Biochemist: The target is the basal-body rod modification protein FlgD from Enterobacterales.

Its sequence is: MNISTSTTATGTTGSTTASASGAGSQISDMFLQLLVAQIQNQDPTNPTDGKEYVSQLAQLSQVQSMDSMTSLMTGTSRQVSSLQKQSIGALTGQSVMVQADSLTTDGTTAISGRTTLSHAASQVTLTLTDSSGHAYPVSLGSAAAGDVSFTLDPAAAGLPAGTYSLSVTTDNDQSGLTAELAGTVKSVRFPLSGSDPILNIQGLGDVSYSAITQFSMA

The starting minibinder is: DSPLDRMMEKSFEAFKEAEAALLNIYNIAKAIKDKKLAAIIKKQFGSIMRNVKQDYKSLEKMVKTSNASEKAKELLAKIKEVYDAIIAMVKSL

Structural biologist: All the structures and effects on binding that I describe are computed predictions, not laboratory measurements.

Biochemist: The first candidate carries A31P, in the binder's first helix. How does it fare?

Structural biologist: It scores far below the starting design, which remains the incumbent, our best so far. A31 rests against target F215, whereas the proline version cannot be placed on the target with confidence. Proline lacks an amide hydrogen and constrains the backbone, so it probably distorts the end of this helix.

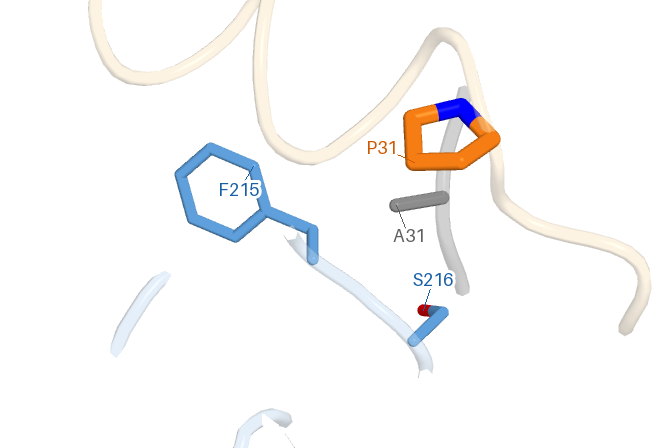
A31P beside target F215 and S216, with the old side chain gray, the new one orange and target residues blue. Dashes in these pictures mark polar contacts in a single prediction; only those that persist from model to model count as bonds in the text.

Biochemist: What about S58M, in the second helix?

Structural biologist: That is predicted to improve binding, and it becomes the incumbent. The serine only grazes target M69 and L72, while methionine settles against both and reaches target S65. Binder S11 loses its contact with target M73, but a long, flexible, nonpolar side chain on this largely hydrophobic patch seems to be worth more.

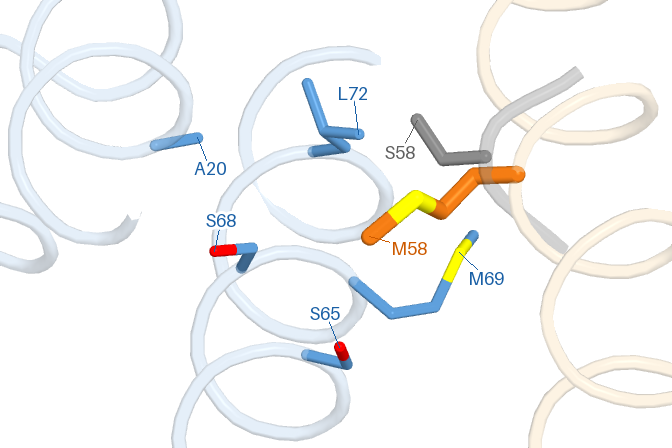
S58M with target S65, S68, M69 and L72.

Biochemist: How does I28V, in the first helix, compare with that incumbent?

Structural biologist: It is expected to reduce affinity sharply, so isoleucine stays. I28 nestles among target S87, I88, L91, Y209 and F215, where distant parts of the target sequence come together. With valine, no reliable bound arrangement emerges. Valine is just one carbon smaller, which suggests that this site needs to be closely filled.

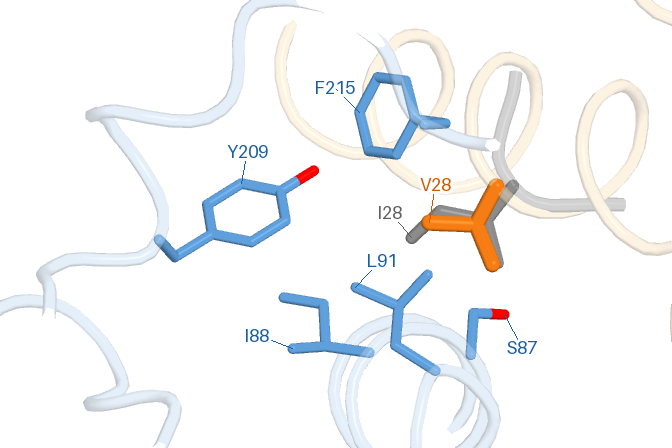
I28V among target S87, I88, L91, Y209 and F215.

Biochemist: Back at binder position 31, what does A31N do?

Structural biologist: It scores about level with the incumbent and is not kept. In this background alanine touches target F215 and S216. Asparagine keeps the F215 contact and makes a backbone hydrogen bond with S216. Nearby, target Y209 gains a hydrogen bond from binder N24 but loses its packing with binder I28. These changes may offset each other, and the position evidently has room for more than a methyl group.

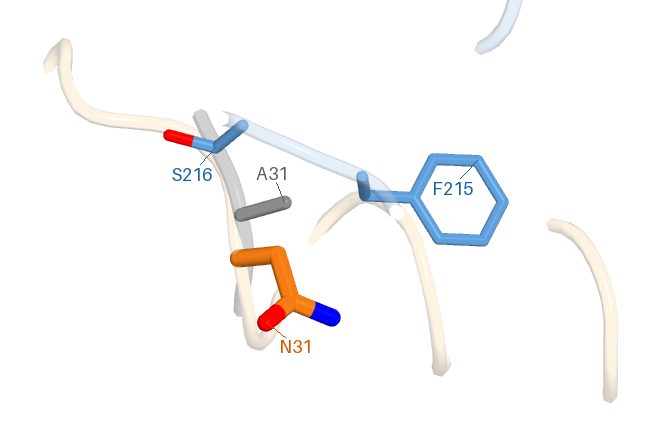
A31N next to target F215 and S216.

Biochemist: And M7Q, near the beginning of the first helix?

Structural biologist: Predicted binding is essentially unchanged, and methionine stays. Glutamine lies against target M66 and M69 as methionine does, and adds a hydrogen bond to target T70. The side chains are similar in length, which may preserve the packing. A new hydrogen bond need not bring a gain, since both partners give up bonds to water to form it.

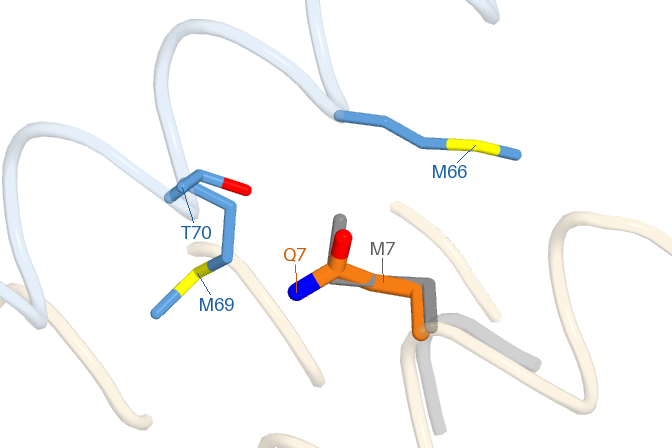
M7Q with target M66, M69 and T70.

Biochemist: What happens with M7S at the same position?

Structural biologist: That replacement is predicted to impair binding and is dropped. Serine hardly reaches target M66 and M69. Elsewhere, binder D55 loses contact with target M69 and binder M58 with target S65, although binder S11 regains target M73. Taken with the glutamine result, this suggests that reach matters more at position 7 than a strictly nonpolar side chain.

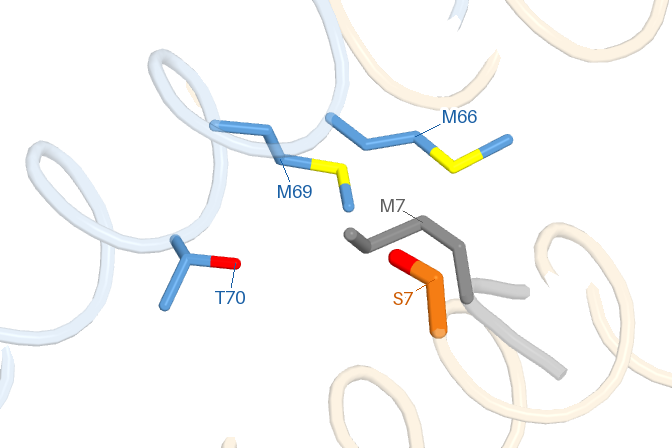
M7S with target M66, M69 and T70.

Biochemist: How does the double replacement A21K/I32L do?

Structural biologist: It scores above the incumbent, and both changes are carried forward. In the first helix, A21 only brushes target V80 and Q84. Lysine lays its long chain against them and hydrogen-bonds to target S81. In the loop between the binder's helices, residue 32 touches target A90 as either isoleucine or leucine, but its neighbours A31 and K33 gain backbone hydrogen bonds to target Q94. Because the replacements arrive together, I cannot credit either one alone.

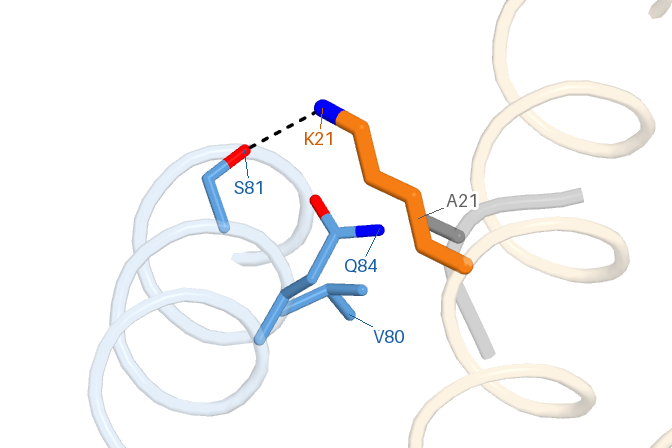
A21K beside target V80, S81 and Q84.

Biochemist: What if M58S now puts the original serine back?

Structural biologist: The reversal is expected to reduce affinity, so M58 remains. In the incumbent it lies against target S65 and M69, while serine makes only glancing contact with target M69 and L72. Binder S11 again picks up target M73 without making up the difference. Methionine is now favored in two backgrounds, which strengthens the case for covering the surface around target M69.

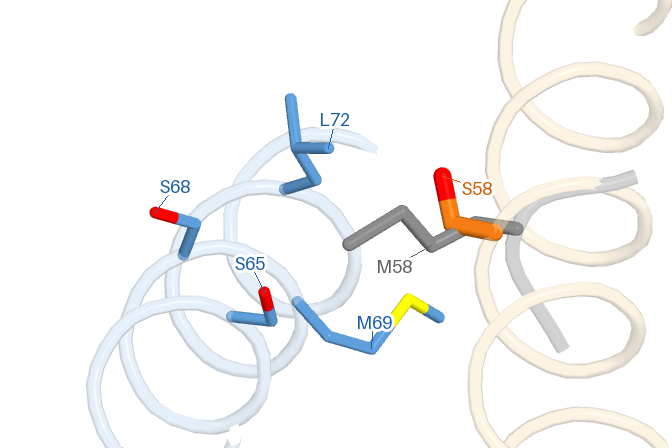
M58S with target S65, S68, M69 and L72.

Biochemist: What is the result for I48W, in the middle of the second helix?

Structural biologist: It scores far below the incumbent and is set aside. I48 fits against Q79, V80 and L83 on the target helix. The tryptophan version gives no trustworthy complex, so there are no new contacts to describe. My inference is that the large, rigid ring cannot fit between closely packed helices.

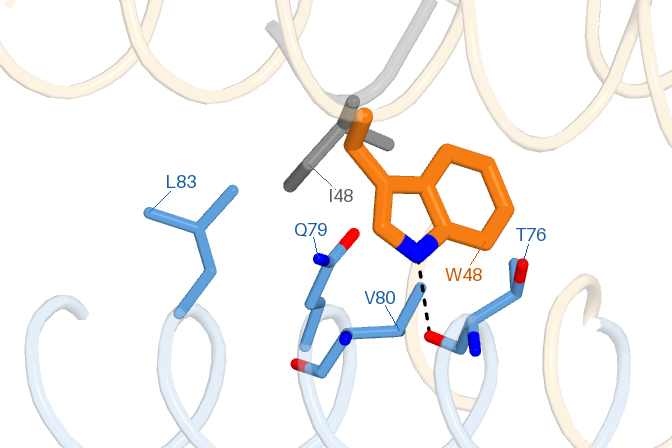
I48W with target T76, Q79, V80 and L83.

Biochemist: And I48V?

Structural biologist: Expected affinity stays about the same, and the incumbent keeps isoleucine. Valine still touches target Q79 but no longer V80 or L83, and binder I41 also loses its contact with target L83. A smaller branched, nonpolar residue seems sufficient here, even though the same shortening is costly at binder position 28.

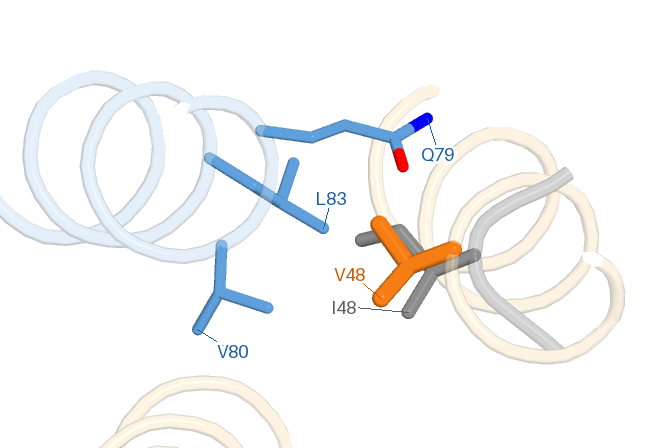
I48V with target Q79, V80 and L83.

Biochemist: What does K21G do in the first helix?

Structural biologist: It scores roughly even with the incumbent, so lysine is retained. Glycine gives up the hydrogen bond to target S81 and most of the contact with V80 and Q84, and binder I25 loses target S87. The contacts don't explain why this costs so little. It hints that I32L matters more in the earlier pair, though that replacement is never seen alone.

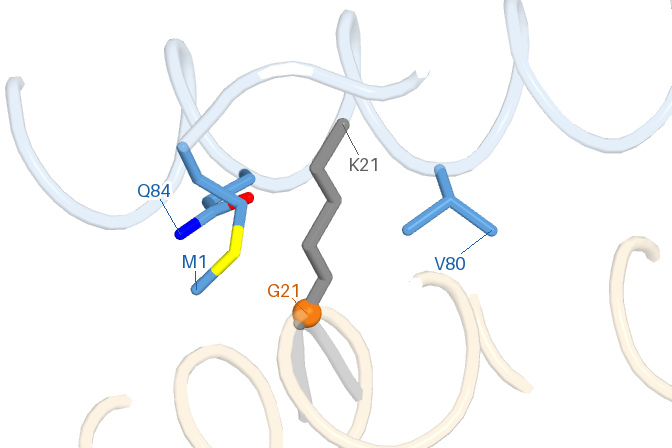
K21G near target V80 and Q84, with the old binder laid onto the new pose.

Biochemist: And when it is combined with another first-helix replacement, as K21G/N24S?

Structural biologist: The pair is predicted to impair binding, and neither is kept. Glycine again only skims target V80 and Q84, while serine at 24 both touches and hydrogen-bonds to target Y209, just as asparagine does. Since K21G alone is about neutral, the loss points to N24S, at least in the company of glycine. The contacts offer no clear reason for it.

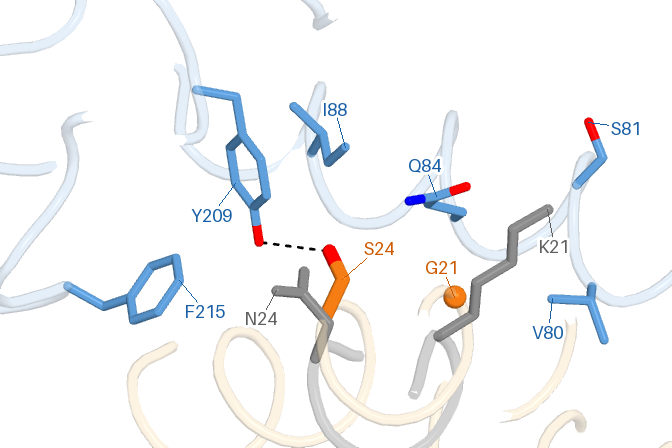
K21G/N24S with target V80, S81, Q84, I88, Y209 and F215.

Biochemist: How does Q44M, in the second helix, turn out?

Structural biologist: This candidate scores below the incumbent, so glutamine stays. Both side chains lean on target L83, but only glutamine hydrogen-bonds to target Q86. Methionine has similar reach without the amide, so the missing polar interaction is a plausible cause. Making an interface residue more hydrophobic does not automatically help.

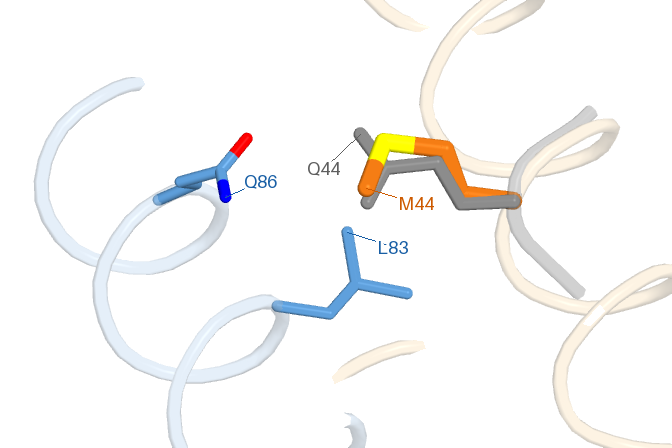
Q44M beside target L83 and Q86.

Biochemist: Returning to binder position 48, what about I48N?

Structural biologist: It is expected to reduce affinity greatly and is discarded. Where isoleucine sits against target Q79, V80 and L83, asparagine leaves the binder's placement uncertain. Size alone is an unlikely cause, because valine is tolerated. More likely, burying an amide beside nonpolar residues is unfavorable. With the tryptophan result, that suggests a need for a hydrophobic side chain of moderate size.

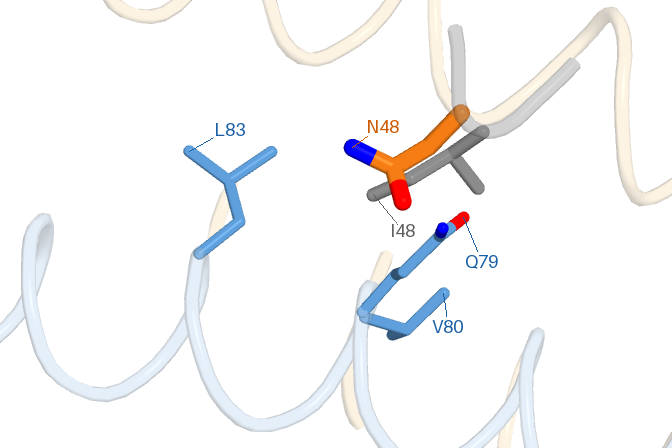
I48N with target Q79, V80 and L83.

Biochemist: How does I28V fare on the present incumbent, which includes A21K/I32L?

Structural biologist: It is again predicted to impair binding, though less severely, and I28 stays. This time there is a complex to interpret. Valine keeps target S87, I88 and L91 but loses the aromatic residues Y209 and F215. The backbone hydrogen bonds from binder A31 and K33 to target Q94 also disappear. Isoleucine's extra reach may help seat this whole end of the binder, and the improved background may cushion its loss.

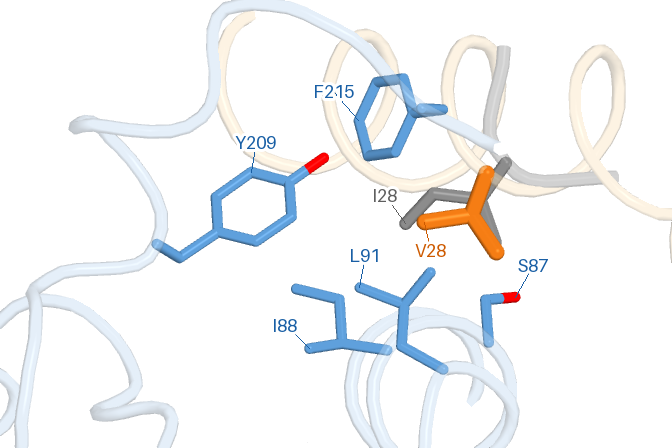
I28V with target S87, I88, L91, Y209 and F215.

Biochemist: What comes of M49A, in the second helix?

Structural biologist: It scores above the incumbent and takes its place. Neither methionine nor alanine makes consistent contact with the target here, so the interface does not explain the gain. Alanine favors helices and might benefit the binder's own fold, but that is conjecture.

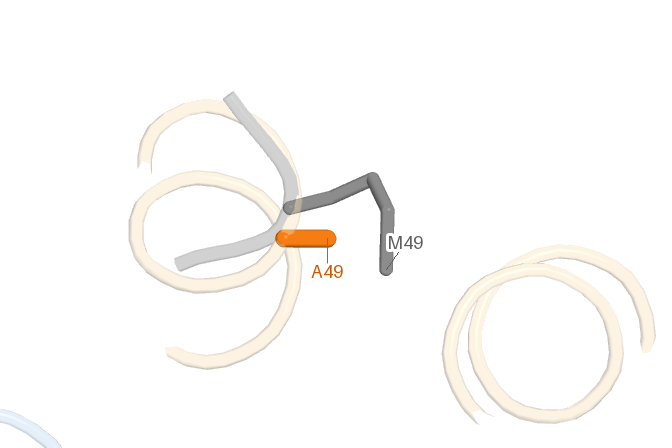
M49A, with no target residue close enough to be drawn.

Biochemist: And L37K, near the start of that helix?

Structural biologist: That is expected to enhance affinity, and it is kept. Leucine simply rests on target A90. Lysine preserves that contact and adds hydrogen bonds to the backbone of target A90 and T92, while binder I28 picks up contact with target Y209. The target helix gives way to a loop here, and helix ends typically expose carbonyl oxygens. Lysine probably suits the spot because its carbon chain can pack while its amino group bonds to those oxygens.

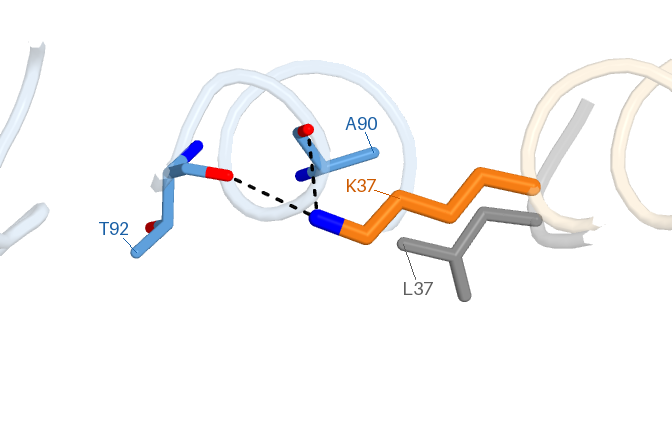
L37K beside target A90 and T92.

Biochemist: Which design is best overall?

Structural biologist: That one, carrying A21K/I32L/L37K/M49A/S58M. It scores far above the starting design, and its interface is predicted with confidence.

Its sequence is: DSPLDRMMEKSFEAFKEAEAKLLNIYNIAKALKDKKKAAIIKKQFGSIARNVKQDYKMLEKMVKTSNASEKAKELLAKIKEVYDAIIAMVKSL

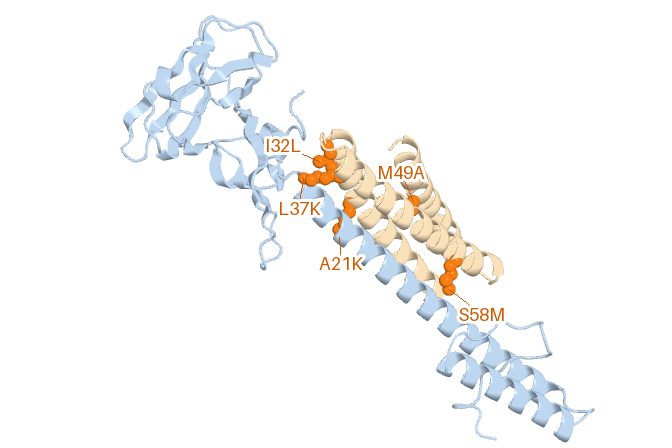
The whole final complex, with the target pale blue, the binder pale orange and side chains that differ from the start as orange spheres.

Biochemist: So what does this target want from a binder?

Structural biologist: The predictions favor two helices lying along the target's helical stretch from S65 to L91, with well-fitted packing at both ends and in the middle. At one end, the target surface around M66 and M69 is best covered by long binder side chains: methionine at 58, and methionine or glutamine at 7. In the middle, binder position 48 suits isoleucine or valine. At the other end, binder position 28 favors isoleucine, which spans from target I88 and L91 to Y209 and F215.

Around that core, the favored binder residues combine packing with a polar tip: lysine at 37 for the target backbone, glutamine at 44 and probably asparagine at 24. The bond from Q44 to target Q86 is absent from the final complex, so that explanation remains tentative. Binder K21 and L32 are favored as a pair, although the lysine appears dispensable, and alanine is preferred to methionine at 49 for reasons the contacts don't reveal.

On the binder, the predictions argue most strongly against proline at 31, a bulky ring or polar amide at 48, and shortening 28 to valine. They also disfavor serine at 7 or 58, methionine at 44, and glycine at 21 combined with serine at 24.